# Changes to a minibinder against FAD:protein FMN transferase

The target is FAD:protein FMN transferase from Mycobacteriales.

Target sequence: MKYGVHMSSFVIVVTPAEKELREFTSVDELPARVRADLEALCDEVSERFPEAEAIGETGALCSRPEIDGVGVVIRPEVITRPLVVNAVMRYAASRQLRVTSPELGLVADPRERIDVDVHRRPTMVGAGIADHAVRGRPRGTLPWVTRELLGQLIGKLLIDGDRLELEVDGERCFRFERSGDCLLIQAKDGPDVPVCRRTVPVDAADAAADAGWAWARCDQGWAEFLPRDARTDEVIAPSAGGDPATGGRDSATAA

Starting binder sequence: LKELVEELQEGMDMLDNVEDLKEVLSKLERRYEKYKNVKGKEETVKAIEILIKAAKELIKRKEQ

Computed backbone of the complex, before any changes:
Amino acid sequence: MKYGVHMSSFVIVVTPAEKELREFTSVDELPARVRADLEALCDEVSERFPEAEAIGETGALCSRPEIDGVGVVIRPEVITRPLVVNAVMRYAASRQLRVTSPELGLVADPRERIDVDVHRRPTMVGAGIADHAVRGRPRGTLPWVTRELLGQLIGKLLIDGDRLELEVDGERCFRFERSGDCLLIQAKDGPDVPVCRRTVPVDAADAAADAGWAWARCDQGWAEFLPRDARTDEVIAPSAGGDPATGGRDSATAA
Amino acid sequence: LKELVEELQEGMDMLDNVEDLKEVLSKLERRYEKYKNVKGKEETVKAIEILIKAAKELIKRKEQ
């Protein structure tokens, strides 16, 4: 996939999810339904983003979406980038369209997705995981994940305080937070369910992704994917301080 | 408008590098200057101020 001239600006490229369809050179070679979905995406993206005008933007895109080869190339303005990514991923989900962005390290094939709200700031549920549940939180930055995408997102937790949170219906969440050479993991499986906490080294990010993926599938054994030495029963609270005195309580590990 | 501002604040965390955040800040500051004295744009200006504050805080954190 090269989507024409590579520039240092941010781009989103939307192509058919099936690899064989991406090997064609023009949308004219695609099944009519797939071609129509790609052409309609151009129109929908061009028409949808009057929301950016609320903050004084005169346009949400650097240029009009265009078809290049078998894909649609979209260049959002930097301020509206998260809104455009979210909308494109929602559009792609039911149409088997692959969404990529080299600048985000995003490779998202919706055929194996789980619908969650992805947040880079803690929700009230996530921020006070032990303390609060909040309904009506604005939509997350991404509307779904795959196992591969989750791993890519965890790989972007690079400095202290970087956070990634998967949230479902304002009632369940699963948070990764970078702290030094560790990832702090916190799972809340309901408004009346205690937070389950684990700490893993950052080099176990693949295991953390497996755990988060299992959690997203409602697998109560998600903690069993984590390294044994990082699954100490010591509790690390989701907020400052935590409850180390409650050591051993989280050894049940299933949310 | 309030939900849009919150979504944009959350989305700024997806920006991977300080240069993108500085570009966001620069564009917001230009928009602030454009609208700060325009009748009928008072809520837009308030939204821009919130986003400017968020961008500055993220830049500070990522530069430490």

Nothing here is measured in a lab: every structure and every effect is a computational prediction.

## V24I

Changing V24 to isoleucine in the binder's second helix gives a predicted gain over the starting design. The valine rests against target V78 and I79, and the isoleucine keeps both partners, so its extra carbon probably fills out the same hydrophobic contact.

Elsewhere, binder L8 picks up target I55, and binder M14 reaches target V118 and H119. Binder D16 gives up its salt bridge to target K156, and binder R31 loses its packing against target E57 while keeping their salt bridge. This variant becomes the running best.

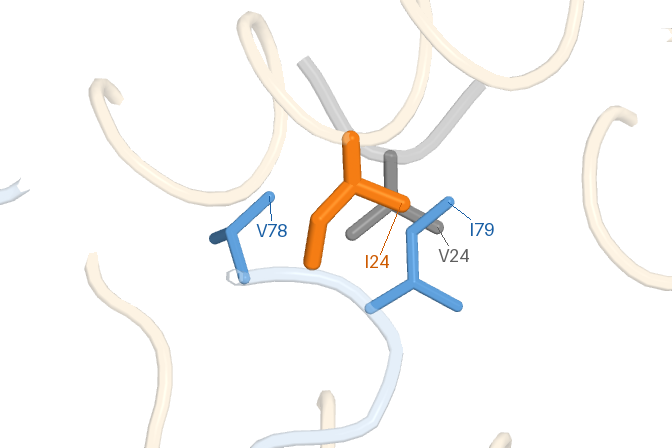
V24I beside target V78 and I79, with the old side chain in gray, the new one in orange and target residues in blue. The close-ups each come from a single predicted structure, whose polar contacts are dashed; a bond that most other predictions lack is treated as absent in the text.

## E57R

With E57R in the binder's third helix, predicted affinity is lower. Neither side chain holds a lasting contact with the target, yet the binder shifts: its L15 leaves target L104, and its D16 loses a salt bridge to target R81. The charge reversal seems to act indirectly, by a route the contacts do not reveal. The running best keeps E57.

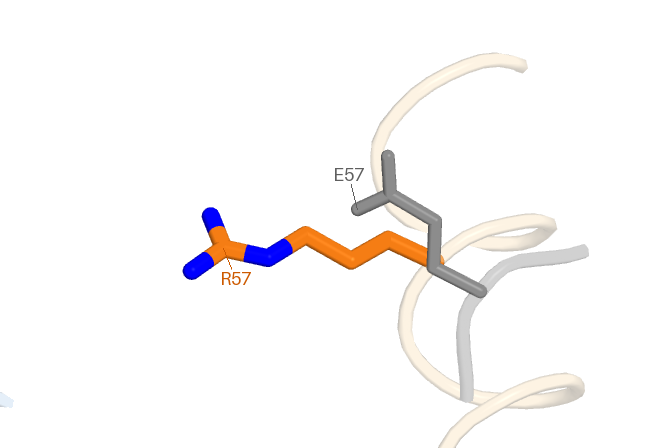
The binder's E57R change, with no target residue near enough to draw.

## R31L

R31L, in the second helix, is predicted to be very damaging. Binder R31 lies against target G56, hydrogen-bonds to its backbone and forms a salt bridge with target E57. Leucine is shorter and can supply neither polar interaction to this acidic loop, which may be why the variant has no reliable placement on the target. R31 stays.

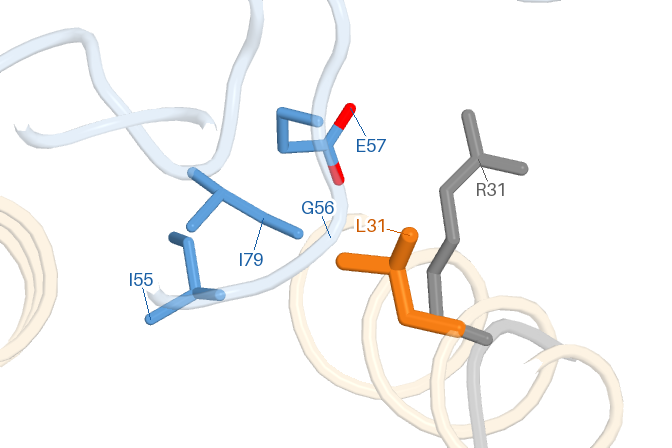
R31L laid onto the earlier design's pose, with target I55, G56, E57 and I79.

## K2E

Near the binder's N-terminus, K2E brings a large predicted loss. K2 has no persistent partner on the target, but with glutamate there the modelled binding mode becomes uncertain. The contacts do not explain this, and the change is dropped.

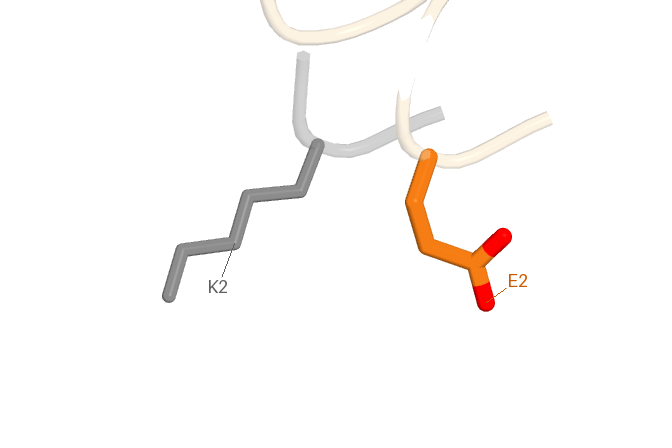
K2E, with no target residue within drawing distance.

## T44Y

The T44Y variant is expected to be a much weaker binder. From the third helix, binder T44 hydrogen-bonds to the backbone of target A54 and sits against target I55. With tyrosine, no well-defined complex emerges. A likely reason is that the ring is too bulky for such a close approach and carries its hydroxyl too far out to replace threonine's. The running best is unchanged.

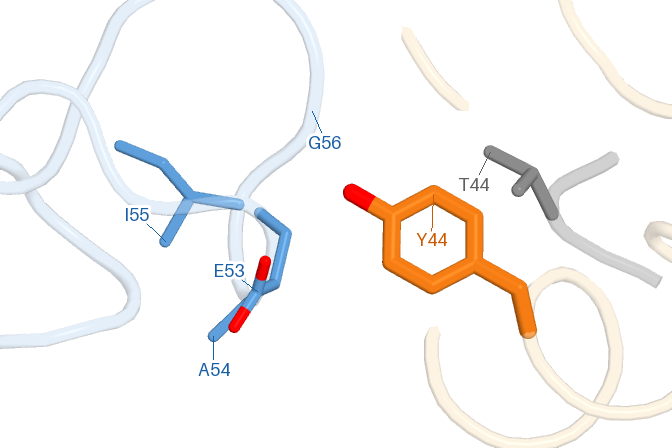
T44Y next to target E53, A54, I55 and G56.

## E3R

E3R, in the first helix, is predicted to boost binding. Binder E3 only grazes target R135, and the arginine instead brushes target G136 and P138. Further along the helix, binder E7 gains packing against target P138, while binder M14 and L15 both gain target T141.

This target loop carries R135, R137 and R139, so simple charge attraction would favor the glutamate. The benefit more plausibly comes from the way the whole helix settles against the loop. E3R joins V24I in the running best.

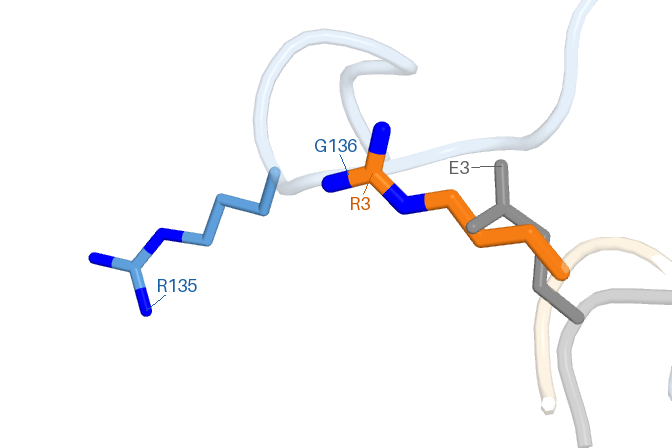
E3R with target R135 and G136.

## E6K

One turn along the same helix, E6K is predicted to diminish binding sharply. Binder E6 leans on target P138, whereas the lysine variant cannot be placed with confidence. The arginines flanking that proline may welcome an acid and repel a lysine. If so, the preference is local, given that position 3 accepts a positive charge. E6 is retained.

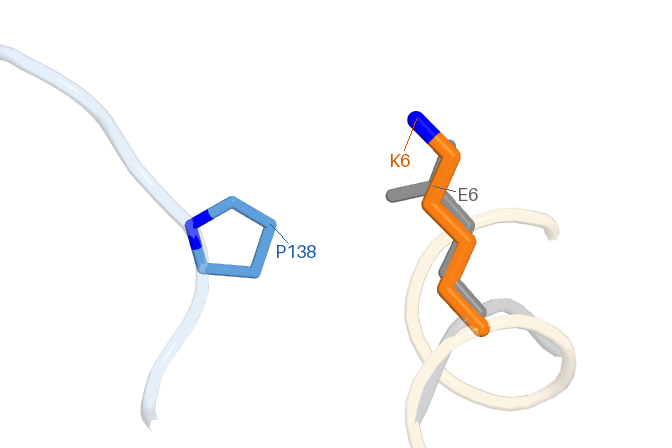
E6K beside target P138.

## E23K/R61F

Together, E23K and R61F make predicted affinity far lower. Binder E23, in the second helix, contacts target V78. Binder R61, near the end of the third, hydrogen-bonds to the backbone of target D160 and pairs with target D162.

The variant's position on the target is unresolved. Phenylalanine cannot reproduce either polar interaction of R61, and lysine reverses the charge at 23, so either change or both could be responsible. Neither is kept.

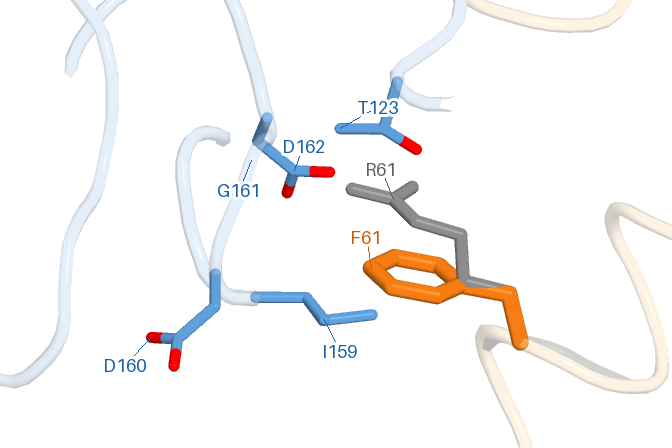
R61F superimposed on the earlier design's pose, with target T123, I159, D160, G161 and D162.

## E57R on the V24I/E3R background

Made on a running best that now includes R3, the binder's E57R change gives a large predicted loss. Its E57 still has no stable target contact, and this time the arginine variant lacks any dependable binding mode. No direct interaction accounts for that, though altered electrostatics within the binder might. The change is set aside.

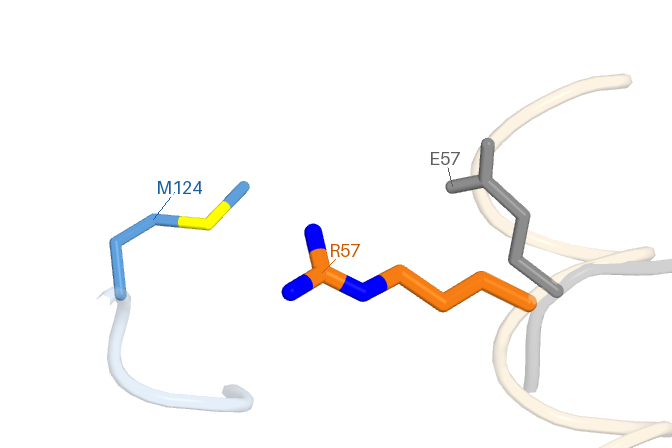
The binder's E57R change with target M124.

## E23R

On its own, E23R is predicted to be highly damaging. The binder's glutamate lies against target V78, and the arginine variant finds no convincing fit. Both variants with a positive residue at 23 fare badly, which suggests that the acid matters even without a salt bridge to the target. It also means the E23K/R61F loss cannot simply be blamed on R61F. The running best keeps E23.

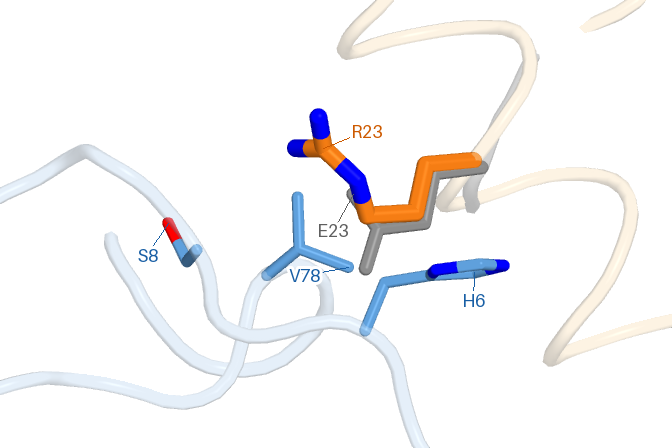
E23R laid onto the earlier design's pose, with target H6, S8 and V78.

## D13W/T44W

D13W/T44W is expected to make a much weaker binder. Binder D13, in the first helix, lies along target R120 and forms a salt bridge with it, while binder T44 engages target A54 and I55. With both tryptophans, the complex is poorly defined.

One change removes a charge partner, and the other puts a large ring where tyrosine was already unfavorable. Crowding at 44 would fit both results, but the cost of D13W cannot be separated out. Both are discarded.

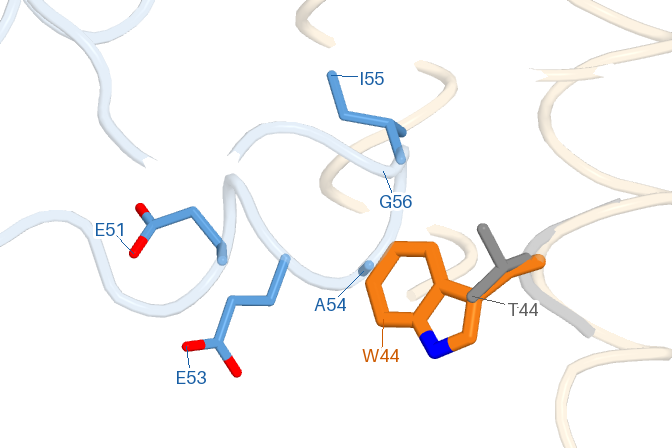
T44W overlaid on the earlier design's pose, with target E51, E53, A54, I55 and G56.

## L51K

With L51K in the third helix, predicted affinity is much lower. Binder L51 makes a hydrophobic contact with target I55, and the lysine variant has no trustworthy docked arrangement. Holding a charge against a nonpolar side chain is probably costly, and it may also disturb the packing of the binder's own helices. L51 remains.

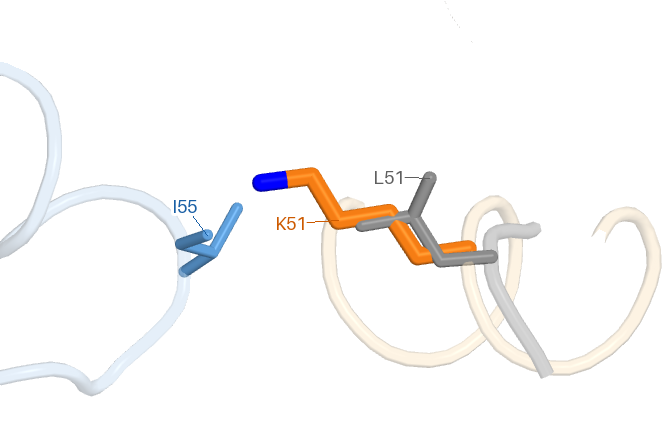
L51K placed on the earlier design's pose, beside target I55.

## E10T/K27N

The pair E10T/K27N is predicted to diminish binding greatly. In the first helix, binder E10 nestles against target H119 and R120, hydrogen-bonding to the histidine and to the arginine's backbone. In the second, binder K27 forms a salt bridge with target E77 and touches target I79.

No clear binding mode survives. Both replacements are shorter and uncharged, so they plausibly fall short of these partners, though their shares of the loss are unknown. Neither is carried forward.

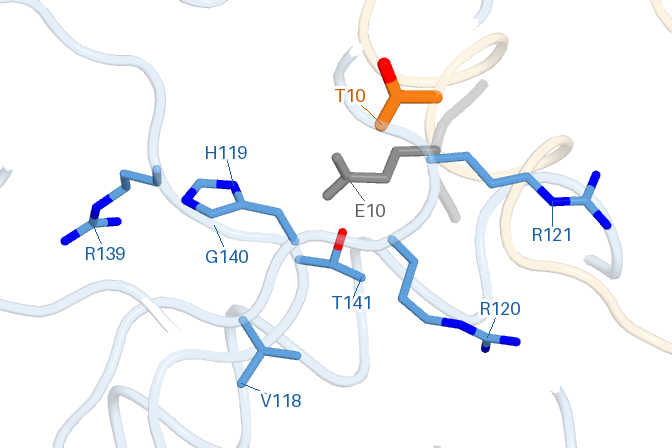
E10T among target V118, H119, R120, R121, R139, G140 and T141.

## M12W/E57R

Combining M12W with E57R is predicted to be advantageous. Binder M12, in the first helix, only skims target P82. The tryptophan packs against that proline and hydrogen-bonds to the backbone of target I79. Binder R57 has no regular target partner, and two packing contacts disappear: binder L8 with target I55, and binder L15 with target R81.

E57R alone was a large predicted loss on this same background, so the difference points to W12. An indole suits the site, offering a flat face to the proline and an NH to a backbone carbonyl. M12W is not tested alone, leaving open whether R57 helps or hinders alongside it. Both changes enter the running best.

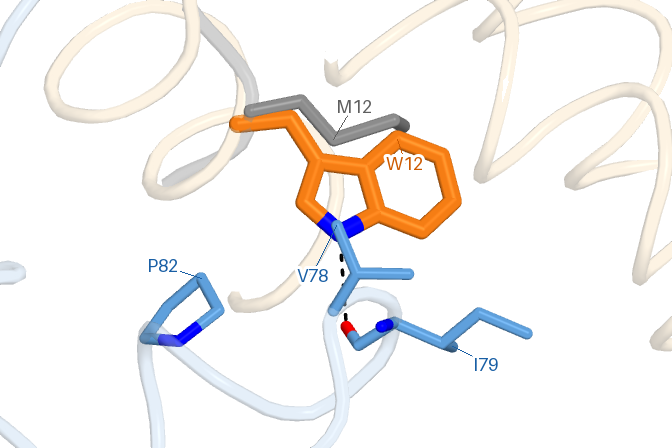
M12W with target V78, I79 and P82.

## R3S/D20Y

The R3S/D20Y variant shows a large predicted loss. In the running best, binder R3 in the first helix rests on target P138, while binder D20 in the second touches target V78 and forms a salt bridge with target R81. After both changes, it is unclear where the binder sits.

Serine may be too short to reach the proline, and tyrosine replaces the acid facing R81 with a bulky neutral ring. Either could contribute, and this variant cannot tell them apart. The running best keeps R3 and D20.

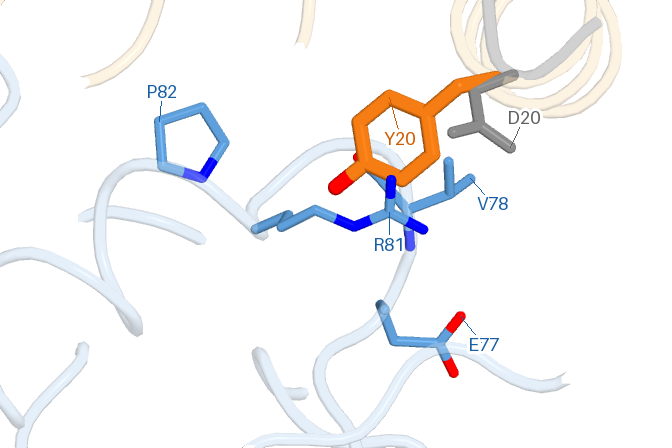
D20Y laid onto the earlier design's pose, with target E77, V78, R81 and P82.

## E3R/M12W/V24I/E57R

The overall best design carries these four changes. Its predicted binding is far better than the starting design's, and its interface is modelled with confidence.

Final binder sequence: LKRLVEELQEGWDMLDNVEDLKEILSKLERRYEKYKNVKGKEETVKAIEILIKAAKRLIKRKEQ

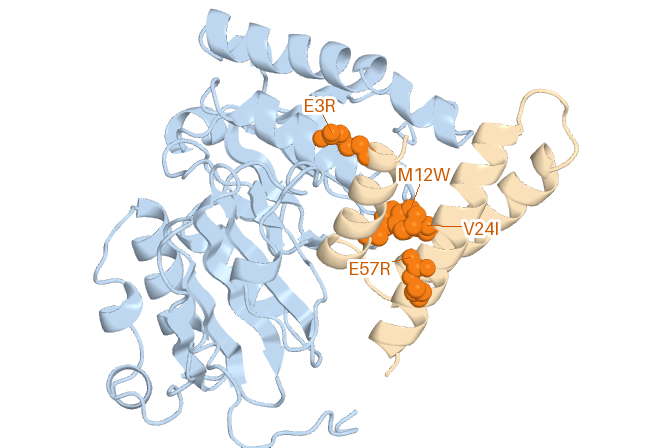
The whole final complex, with the target in pale blue, the binder in pale orange and the side chains changed by E3R/M12W/V24I/E57R as orange spheres.

The predictions favor a binder that covers the target's exposed hydrophobic residues with well-fitted nonpolar side chains. Binder I24 and L28 meet the target's V78–I79 loop, with isoleucine preferred to valine at 24, and binder W12 adds both packing and a backbone hydrogen bond beside target P82. Binder L4 and L8 cover target L83, binder M14 lies between the target's V118–R120 and T141–L142 segments, and binder L15 reaches target P82, V85, L104 and T141. Target I55 is met by binder T44, I48 and L51, where a small residue is favored at 44 and a nonpolar one at 51.

Around this packing, the favored design matches charge locally. Binder acids E7 and D13 pair with target R139 and R120 respectively, binder D16 and D20 share target R81, and binder E10 hydrogen-bonds to target H119 and T141. The binder's long basic residues K27, R31 and R61 reach target E77, E57 and D162 in turn.

On the binder, the predictions argue against aromatic bulk at 44, positive charge at 6, 23 or 51, leucine at 31 and glutamate at 2.